# Nanobody design against a Bacteroidota LysR family regulator

An arginine on one of the target's helices is the most distinctive residue of this site, surrounded in the starting model by acidic, polar and aromatic side chains of the binder. The target is a LysR family transcriptional regulator from Bacteroidota, possibly just one domain of it, and the binder is a nanobody (VHH). All structures here are computer models, and every effect on binding is predicted from them rather than measured.

Target sequence: MTELKTEFTGKLYLEVKGERVIGPGRVELLERIQESGSIRQAALQMKMSYRQAWQFIDHMNTHLGEPVIVSSRGGKGGGKAAITPKGLEVIALFKAFHAEFQQFLRNKNSQTEF

Starting nanobody: EVQLLESGGGLVQPGGSLRLSCAASGRTDDILAMAWFRQAPGKERELVSEISPGGSTKYADSVKGRFTISRDNSKNTLYLQMNSLKPEDTAVYYCNALADEEGRAVEYWGQGTLVTVSS

Computed backbone of the complex, before any changes:
Amino acid sequence: MTELKTEFTGKLYLEVKGERVIGPGRVELLERIQESGSIRQAALQMKMSYRQAWQFIDHMNTHLGEPVIVSSRGGKGGGKAAITPKGLEVIALFKAFHAEFQQFLRNKNSQTEF
Amino acid sequence: EVQLLESGGGLVQPGGSLRLSCAASGRTDDILAMAWFRQAPGKERELVSEISPGGSTKYADSVKGRFTISRDNSKNTLYLQMNSLKPEDTAVYYCNALADEEGRAVEYWGQGTLVTVSS
Repeated sequence: MTELKTEFTGKLYLEVKGERVIGPGRVELLERIQESGSIRQAALQMKMSYRQAWQFIDHMNTHLGEPVIVSSRGGKGGGKAAITPKGLEVIALFKAFHAEFQQFLRNKNSQTEF
Repeated sequence: EVQLLESGGGLVQPGGSLRLSCAASGRTDDILAMAWFRQAPGKERELVSEISPGGSTKYADSVKGRFTISRDNSKNTLYLQMNSLKPEDTAVYYCNALADEEGRAVEYWGQGTLVTVSS
């Protein structure tokens, strides 16, 4: 046994054809849009510009094959935004796996000695 | 980290054409979107054109119909075809890449390439 305190860590991502599409940051963005109804407000809360947030959303919509967020006015600049049923499904699936993944890491770290 | 290198700028007469290129290198896997910005003397940097992850494009009103953005993902290269150039297009043109680094939006910029449209 060593005196070193060690910890295995990891991050969970959902990939589509080798592309990282969903991760903890993307889920946070989706949840903030769901809560506020506003891409602009969610972007402010995550310290990114509206342009940057929109590009994250476009990336998810593109690689998931259907929208996770839609605008009530169909575009940029200030309409209402809504999470789609696909978006809700993705959030729920990712969060469930993420919780299991974090529990697995906690269990292994409590059992691991160097 | 991402490095961007622009090329293709120069002096051209009104009505002429130029094609700008931007080569991306480094950790290009994280790049989501790429864009061209420009900065004319005494003005703020402005978005000229952007290509999104899904391939959709956006143009400033002043360049619509004259400029075409394109991206070759296999070469990590961004292009701007500039036709029907006007003196007001004179500016330093900057390549921009937007990356997602662990949920954080990070932008990378090239050093710029000068385009001068003059008689």

Numbering is sequential along each chain, with no antibody scheme. The target's arginine, Arg51, pairs with binder Glu50 and Glu107 and hydrogen-bonds to binder Asn96. Further along the helix, the target's Gln52, Gln55, Phe56 and His59 offer surface for small and aliphatic side chains. Each variant is built on and compared with the reference, the best design up to that point.

## 1. Leu32→Phe and Pro53→Gln

Leu32→Phe in CDR1 with Pro53→Gln in CDR2 is predicted to be severely damaging. In the reference, Leu32 rests against the target's Phe56 and His59, and Pro53 against its Asp58 and His59. The variant has no reliable placement, so its contacts are unknown. A rigid aromatic ring may be too bulky at 32, but the two mutations cannot be separated.

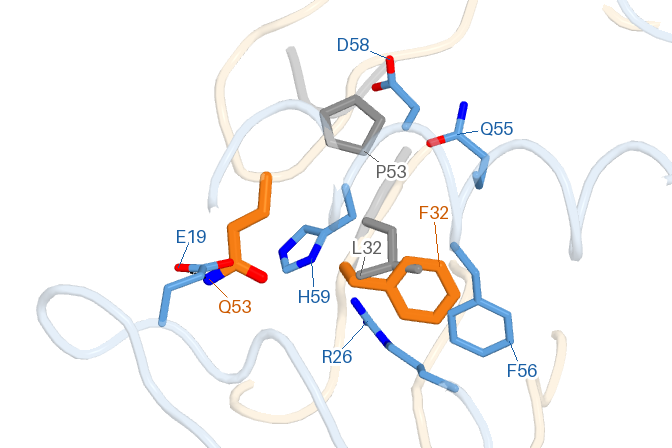
Leu32→Phe and Pro53→Gln near target Phe56, Asp58 and His59, with old side chains gray, new ones orange and target residues blue. In every panel, a dashed line is a polar contact in that particular model; a bond that most other predictions lack is treated as absent in the text.

## 2. Ala33→Ser and Leu98→Ser

With Ala33→Ser in CDR1 and Leu98→Ser in CDR3, predicted binding is greatly reduced. Both original side chains lie against the target's Gln55, and Leu98 also covers its Gln52. The model cannot dock the variant with confidence. Serines probably make a poor substitute for this nonpolar cover, since a buried hydroxyl needs a hydrogen-bond partner.

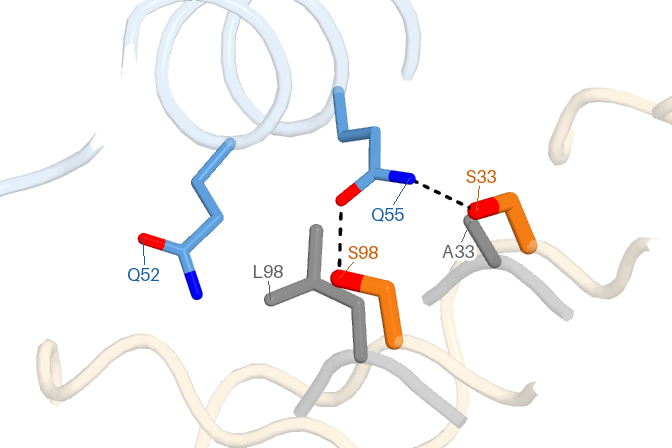
Leu98→Ser and Ala33→Ser beside target Gln52 and Gln55.

## 3. Pro53→Thr, Gly103→Trp and Arg104→Tyr

The combination of Pro53→Thr, Gly103→Trp and Arg104→Tyr comes out behind in the prediction. In CDR3, Gly103 only grazes the target's Gly25, Met46, Met48 and Phe56, while Arg104 brushes its Phe56. No dependable pose emerges. Large rings might crowd this edge of the interface, though replacing Pro53 could also contribute.

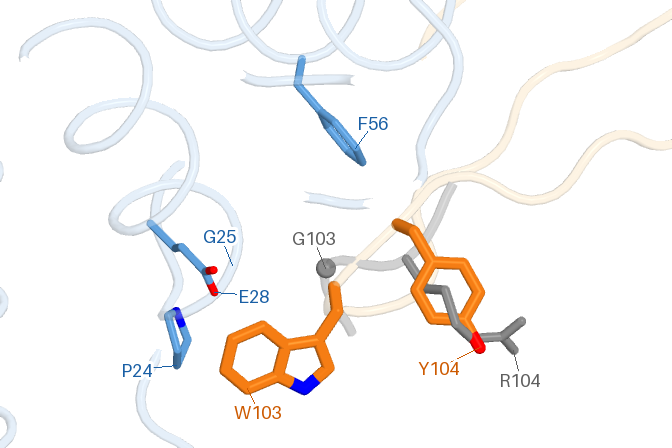
Gly103→Trp and Arg104→Tyr near target Pro24, Gly25, Glu28 and Phe56.

## 4. Asp100→Gln

On its own, Asp100→Gln in CDR3 is predicted to be highly damaging. The aspartate forms a salt bridge with the target's Arg26 while leaning on its Phe56. Glutamine can still hydrogen-bond, but it is longer and neutral, and the modelled placement becomes uncertain. Loss of the charge pair is the likely cause.

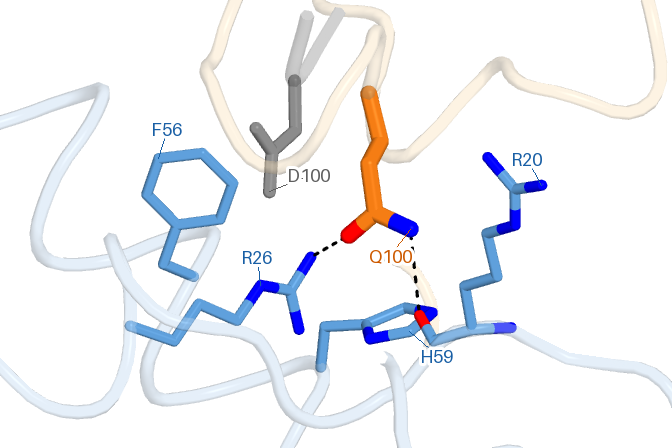
Asp100→Gln with target Arg20, Arg26, Phe56 and His59.

## 5. Ser52→Gly, Lys58→Ser and Arg104→Glu

Predicted binding is sharply reduced by Ser52→Gly, Lys58→Ser and Arg104→Glu together. Binder Ser52 hydrogen-bonds to the target's Gln55, whereas binder Lys58 has no consistent partner and Arg104 is peripheral. The variant finds no convincing pose. It removes a hydroxyl, loosens CDR2 and makes the nanobody more negative, and any of these could matter.

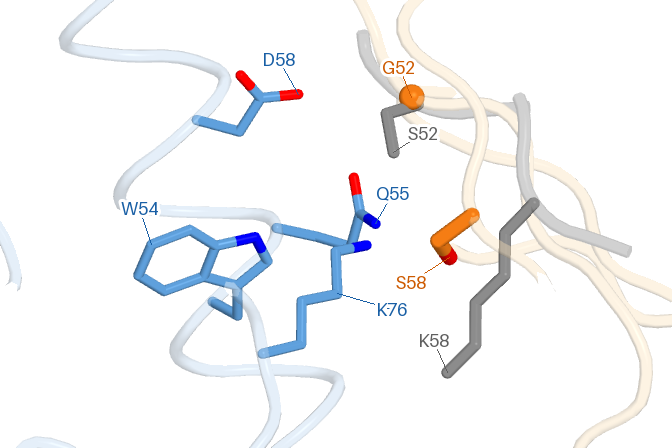
Ser52→Gly and Lys58→Ser near target Trp54, Gln55, Asp58 and Lys76.

## 6. Leu32→Val, Pro53→Asp and Gly54→Gln

The combination of Leu32→Val, Pro53→Asp and Gly54→Gln comes out ahead in the prediction and becomes the reference. Val32 keeps leucine's contacts with the target's Phe56 and His59 and adds its Gln55. Asp53 hydrogen-bonds to target His59 and His63, although it sits near the like-charged Glu19. Gln54 trades glycine's backbone hydrogen bond to target Asp58 for contact with Thr62 and a hydrogen bond to His63.

Elsewhere, binder Leu98 now reaches target Phe56, and binder Ser52 loses its bond to target Gln55. Closer packing and bonds to the histidines plausibly explain the gain, but this variant isolates no single mutation.

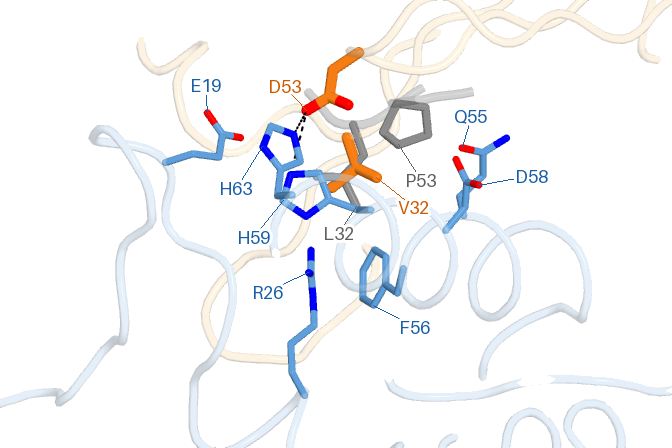
Pro53→Asp and Leu32→Val with target Glu19, Gln55, Phe56, His59 and His63.

## 7. Asp30→Ala and Gly103→Leu

Pairing Asp30→Ala in CDR1 with Gly103→Leu is predicted to be very damaging. Asp30 makes only slight contact with the target's Arg20, and Gly103 skims its Gly25, Met46 and Phe56. Such light contacts do not explain why the variant lacks a trustworthy pose. As in variant 3, a large side chain replaces Gly103, so the loop may need glycine's small size or backbone freedom.

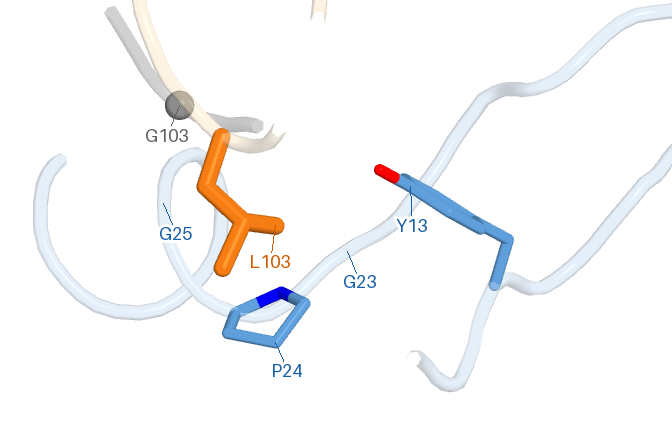
Gly103→Leu near target Tyr13, Gly23, Pro24 and Gly25.

## 8. Asp53→Arg and Gln54→Glu

With Asp53→Arg and Gln54→Glu, predicted binding is reduced. Arg53 turns the like-charge encounter with the target's Glu19 into a salt bridge, but gives up the hydrogen bonds to its His59 and His63. Glu54 retains glutamine's contacts with target Thr62 and His63 while bringing a negative charge close to Glu19 and Asp58. The new bridge apparently does not repay the lost bonds and added repulsion.

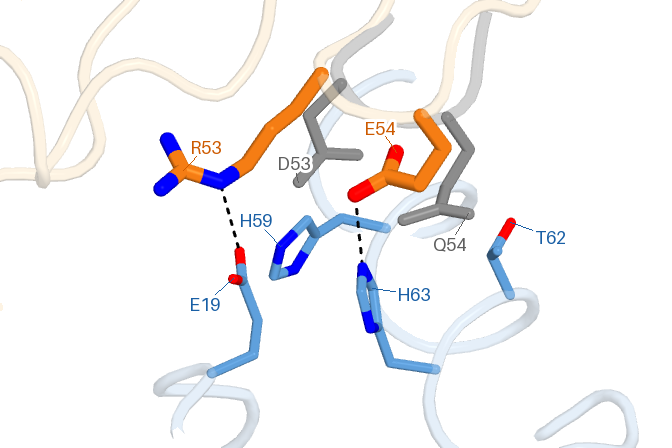
Gln54→Glu and Asp53→Arg with target Glu19, His59, Thr62 and His63.

## 9. Asp100→Val

The single mutation Asp100→Val falls far behind in the prediction. Aspartate both touches and pairs with the target's Arg26, next to its Phe56. Valine might suit the phenyl ring, but it offers nothing to the arginine's charge, and no firm placement is found. Similar size is apparently not enough here.

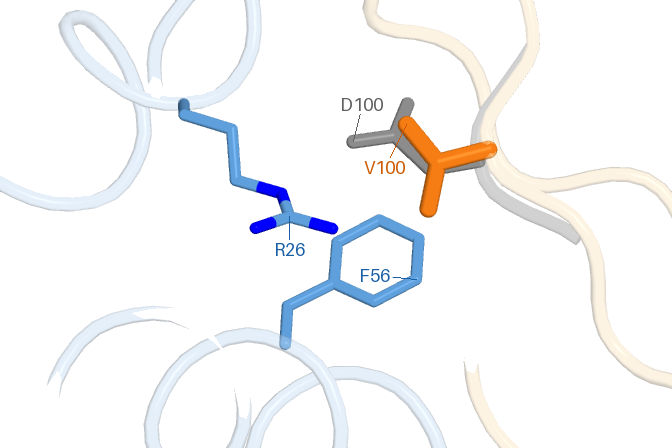
Asp100→Val, laid onto the reference pose, beside target Arg26 and Phe56.

## 10. Asp53→His, Leu98→Tyr and Asp100→Trp

Together, Asp53→His, Leu98→Tyr and Asp100→Trp are predicted to be severely damaging. Rings replace the aspartate that bonds to the target's histidines, the leucine fitted against its Gln52, Gln55 and Phe56, and the partner of its Arg26. The pose is unresolved. Losing Asp100 could be sufficient, so little can be concluded about the other two mutations.

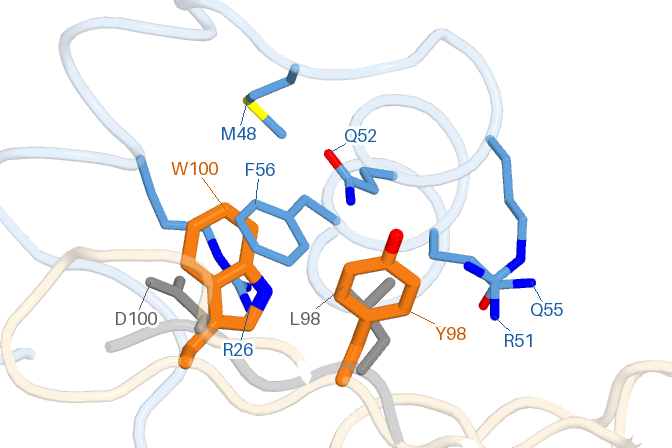
Asp100→Trp and Leu98→Tyr, laid onto the reference pose, near target Arg26, Gln52, Gln55 and Phe56.

## 11. Ala33→Ser and Leu98→His

Ala33→Ser combined with Leu98→His leaves predicted binding much reduced. As in variant 2, polar groups replace the nonpolar side chains around the target's Gln55, and the complex cannot be modelled reliably. Histidine is closer to leucine in size than serine is, which suggests that bulk alone does not suffice. However, both variants share Ser33, which could be responsible.

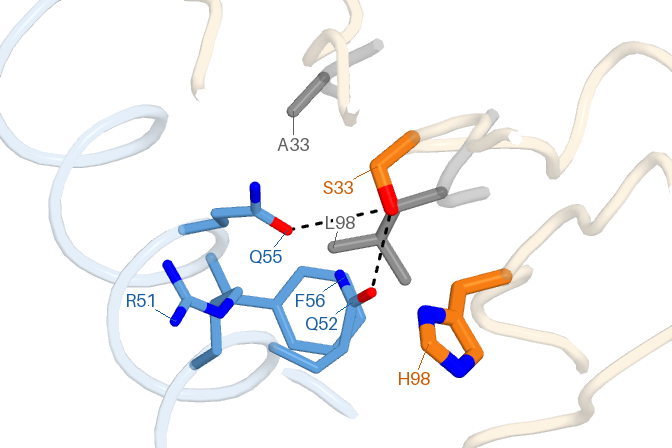
Leu98→His and Ala33→Ser with target Arg51, Gln52, Gln55 and Phe56.

## 12. Ser52→Asn, Leu98→Tyr and Ala105→Leu

The variant carrying Ser52→Asn, Leu98→Tyr and Ala105→Leu comes out far behind in the prediction. Binder Ser52 only skirts the target's Gln55 and Asp58, but Ala105 nestles against its Met48, Gln52 and Phe56, sharing that surface with Leu98. All three side chains grow, and no clear binding mode remains. Overcrowding is a reasonable guess.

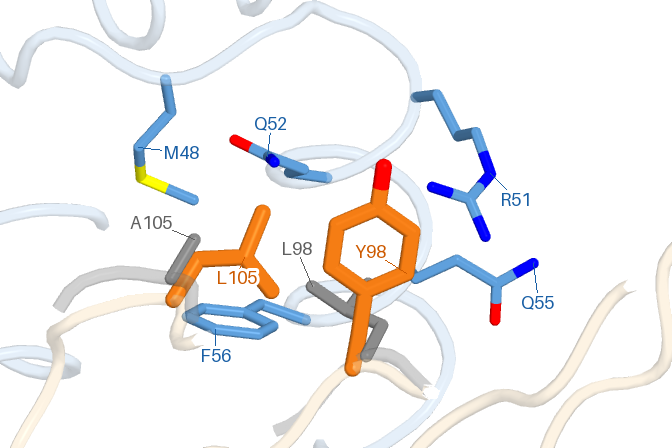
Leu98→Tyr and Ala105→Leu, laid onto the reference pose, near target Met48, Gln52, Gln55 and Phe56.

## 13. Asp30→Tyr and Glu50→Asp

Asp30→Tyr with Glu50→Asp in CDR2 is predicted to be advantageous, and both mutations are carried forward. Where aspartate hardly reached the target's Arg20, Tyr30 lies against it and forms a hydrogen bond. Tyrosine suits arginine because it offers both a flat ring and a polar tip. The shorter Asp50 loses some packing against target Arg51 but preserves the salt bridge, along with the hydrogen bond to target Gln55. Either mutation, or both, may supply the gain.

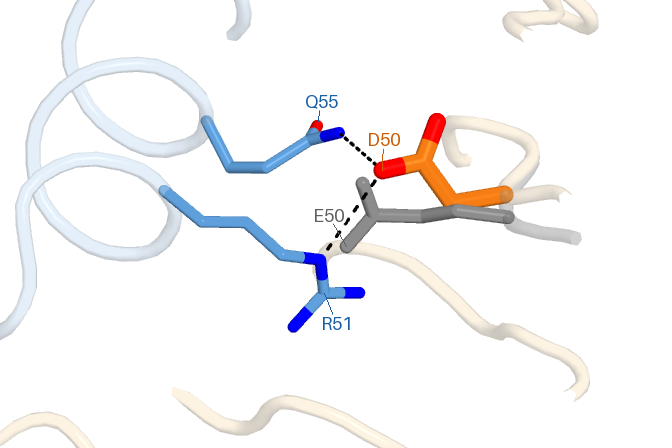
Glu50→Asp with target Arg51 and Gln55.

## 14. Val32→Ala

Predicted binding is greatly reduced by Val32→Ala alone. Valine sits against the target's Gln55, Phe56 and His59, and with only a methyl group there the docking becomes unreliable. Since both leucine and valine support a pose, the position appears to need a medium-sized aliphatic side chain to fill the space.

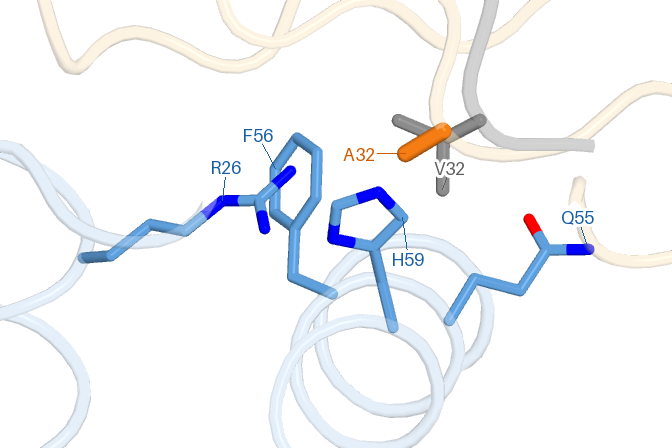
Val32→Ala with target Arg26, Gln55, Phe56 and His59.

## 15. Asp100→Gly

Asp100→Gly is predicted to be strongly damaging. The glycine backbone makes a hydrogen bond to the target's Arg26, but the salt bridge and the contact with its Phe56 are gone. Glutamine, valine and glycine differ widely in size and polarity, yet all lack a negative charge, which is probably what this position requires.

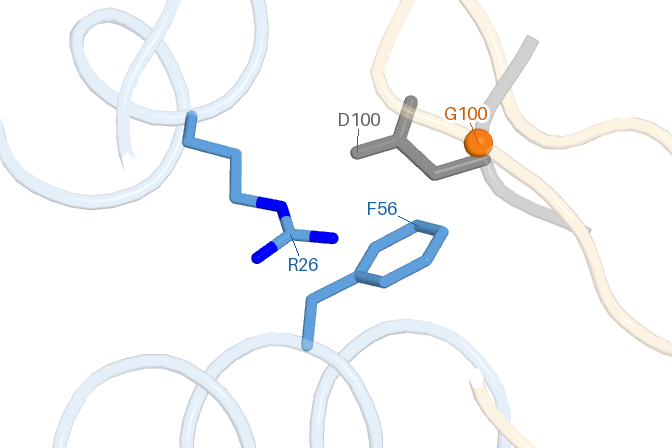
Asp100→Gly beside target Arg26 and Phe56.

## 16. Ala35→Gly, Ser52→Asp and Asp100→Tyr

With Ala35→Gly in CDR1, Ser52→Asp and Asp100→Tyr, the design lands far behind in the prediction. Gly35, like alanine, has only marginal contact with the target's Arg51, but the nanobody adopts a different pose. Binder Asp52 pairs with target Arg40 and touches target Tyr50, while binder Tyr100 leaves Arg26 and Phe56 for the target's Trp54 and Ser71. These new contacts evidently do not make up for the original arrangement.

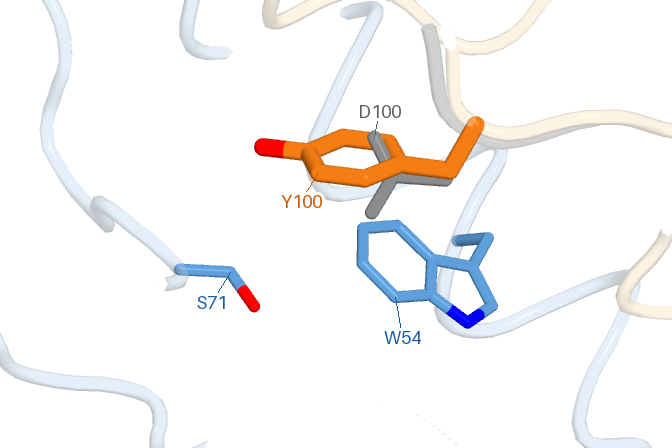
Asp100→Tyr near target Trp54 and Ser71, with the old binder laid onto the new pose.

## 17. Asp50→Ala and Leu98→Tyr

Asp50→Ala plus Leu98→Tyr brings a large reduction in predicted binding. Alanine can provide neither the salt bridge to the target's Arg51 nor the hydrogen bond to its Gln55. Tyrosine meanwhile adds bulk where leucine meets the target's Gln52, Gln55 and Phe56. The model settles on no credible pose, and either mutation could account for that.

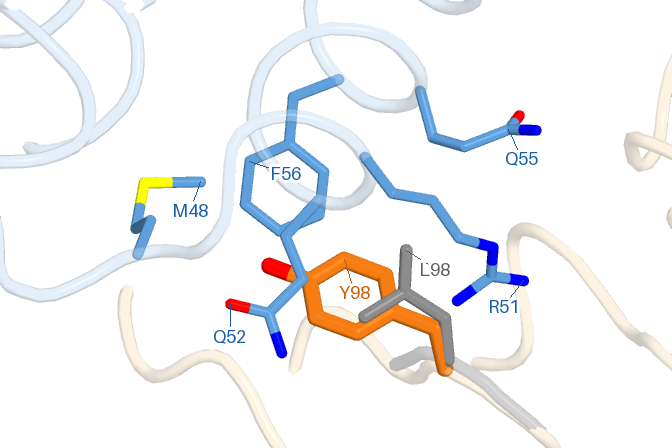
Leu98→Tyr, laid onto the reference pose, near target Arg51, Gln52, Gln55 and Phe56.

## 18. Gln54→Gly

Gln54→Gly, which restores the starting residue, improves predicted binding and is kept. Glutamine's contacts with the target's Thr62 and His63 give way to a light touch on its Asp58 and Thr62. Binder Ser52 gains a hydrogen bond to target Asp58, and binder Asp53 now rests against target His59 instead of hydrogen-bonding to it. Glycine may let CDR2 settle more comfortably on the helix. This suggests that the gain in variant 6 comes from Val32, Asp53 or both.

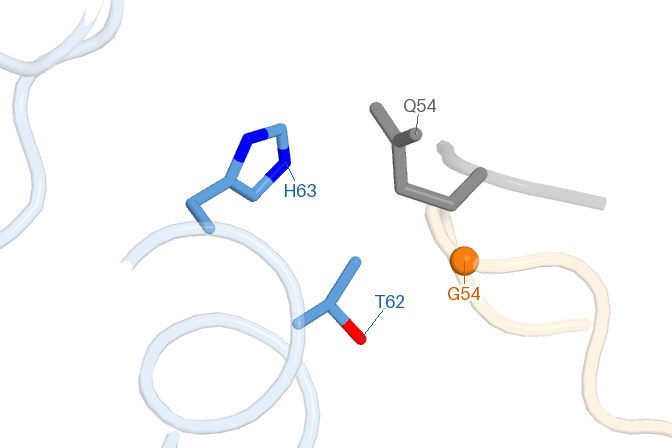
Gln54→Gly near target Thr62 and His63.

## The resulting design

Variant 18 is the best design overall, far ahead of the start in the prediction and with a confidently modelled interface. Its net mutations are Asp30→Tyr, Leu32→Val, Glu50→Asp and Pro53→Asp.

Final nanobody: EVQLLESGGGLVQPGGSLRLSCAASGRTDYIVAMAWFRQAPGKERELVSDISDGGSTKYADSVKGRFTISRDNSKNTLYLQMNSLKPEDTAVYYCNALADEEGRAVEYWGQGTLVTVSS

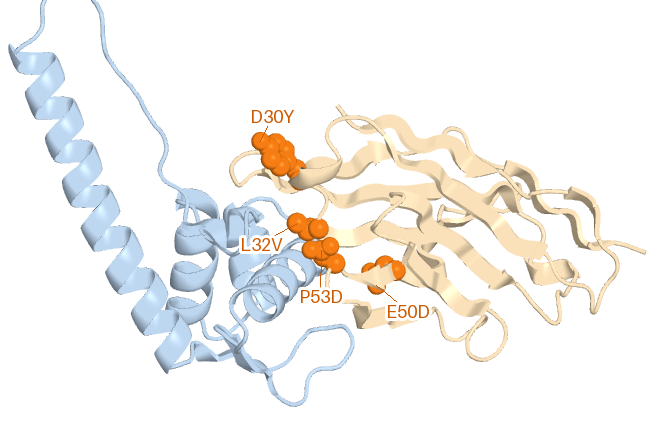
The whole final complex, with the target pale blue, the binder pale orange and side chains that differ from the start as orange spheres.

## What this target wants from a binder

The predictions favor acidic side chains facing the target's basic residues. The evidence is strongest for binder Asp100 opposite Arg26. Binder Asp50 and Glu107, helped by Asn96, engage target Arg51, and binder Glu102 pairs with target Lys11, although the last three binder positions are never varied.

Against the target's Gln52, Gln55 and Phe56, the models favor compact nonpolar residues: binder Val32, Ala33, Leu98 and Ala105. Only position 32 is tested alone. At the edges, the preferred design has Tyr30 bonding to target Arg20, Ser52 to target Asp58 and Asp53 to target His63, with glycine at 54.

The clearest things to avoid are removing the charge at binder position 100 and shrinking 32 to alanine. Polar or aromatic residues at 98, serine at 33 and bulk at 103 or 105 also fare poorly, though always in combination. An added salt bridge or hydrogen bond does not guarantee better predicted binding, so each is best weighed against what it displaces.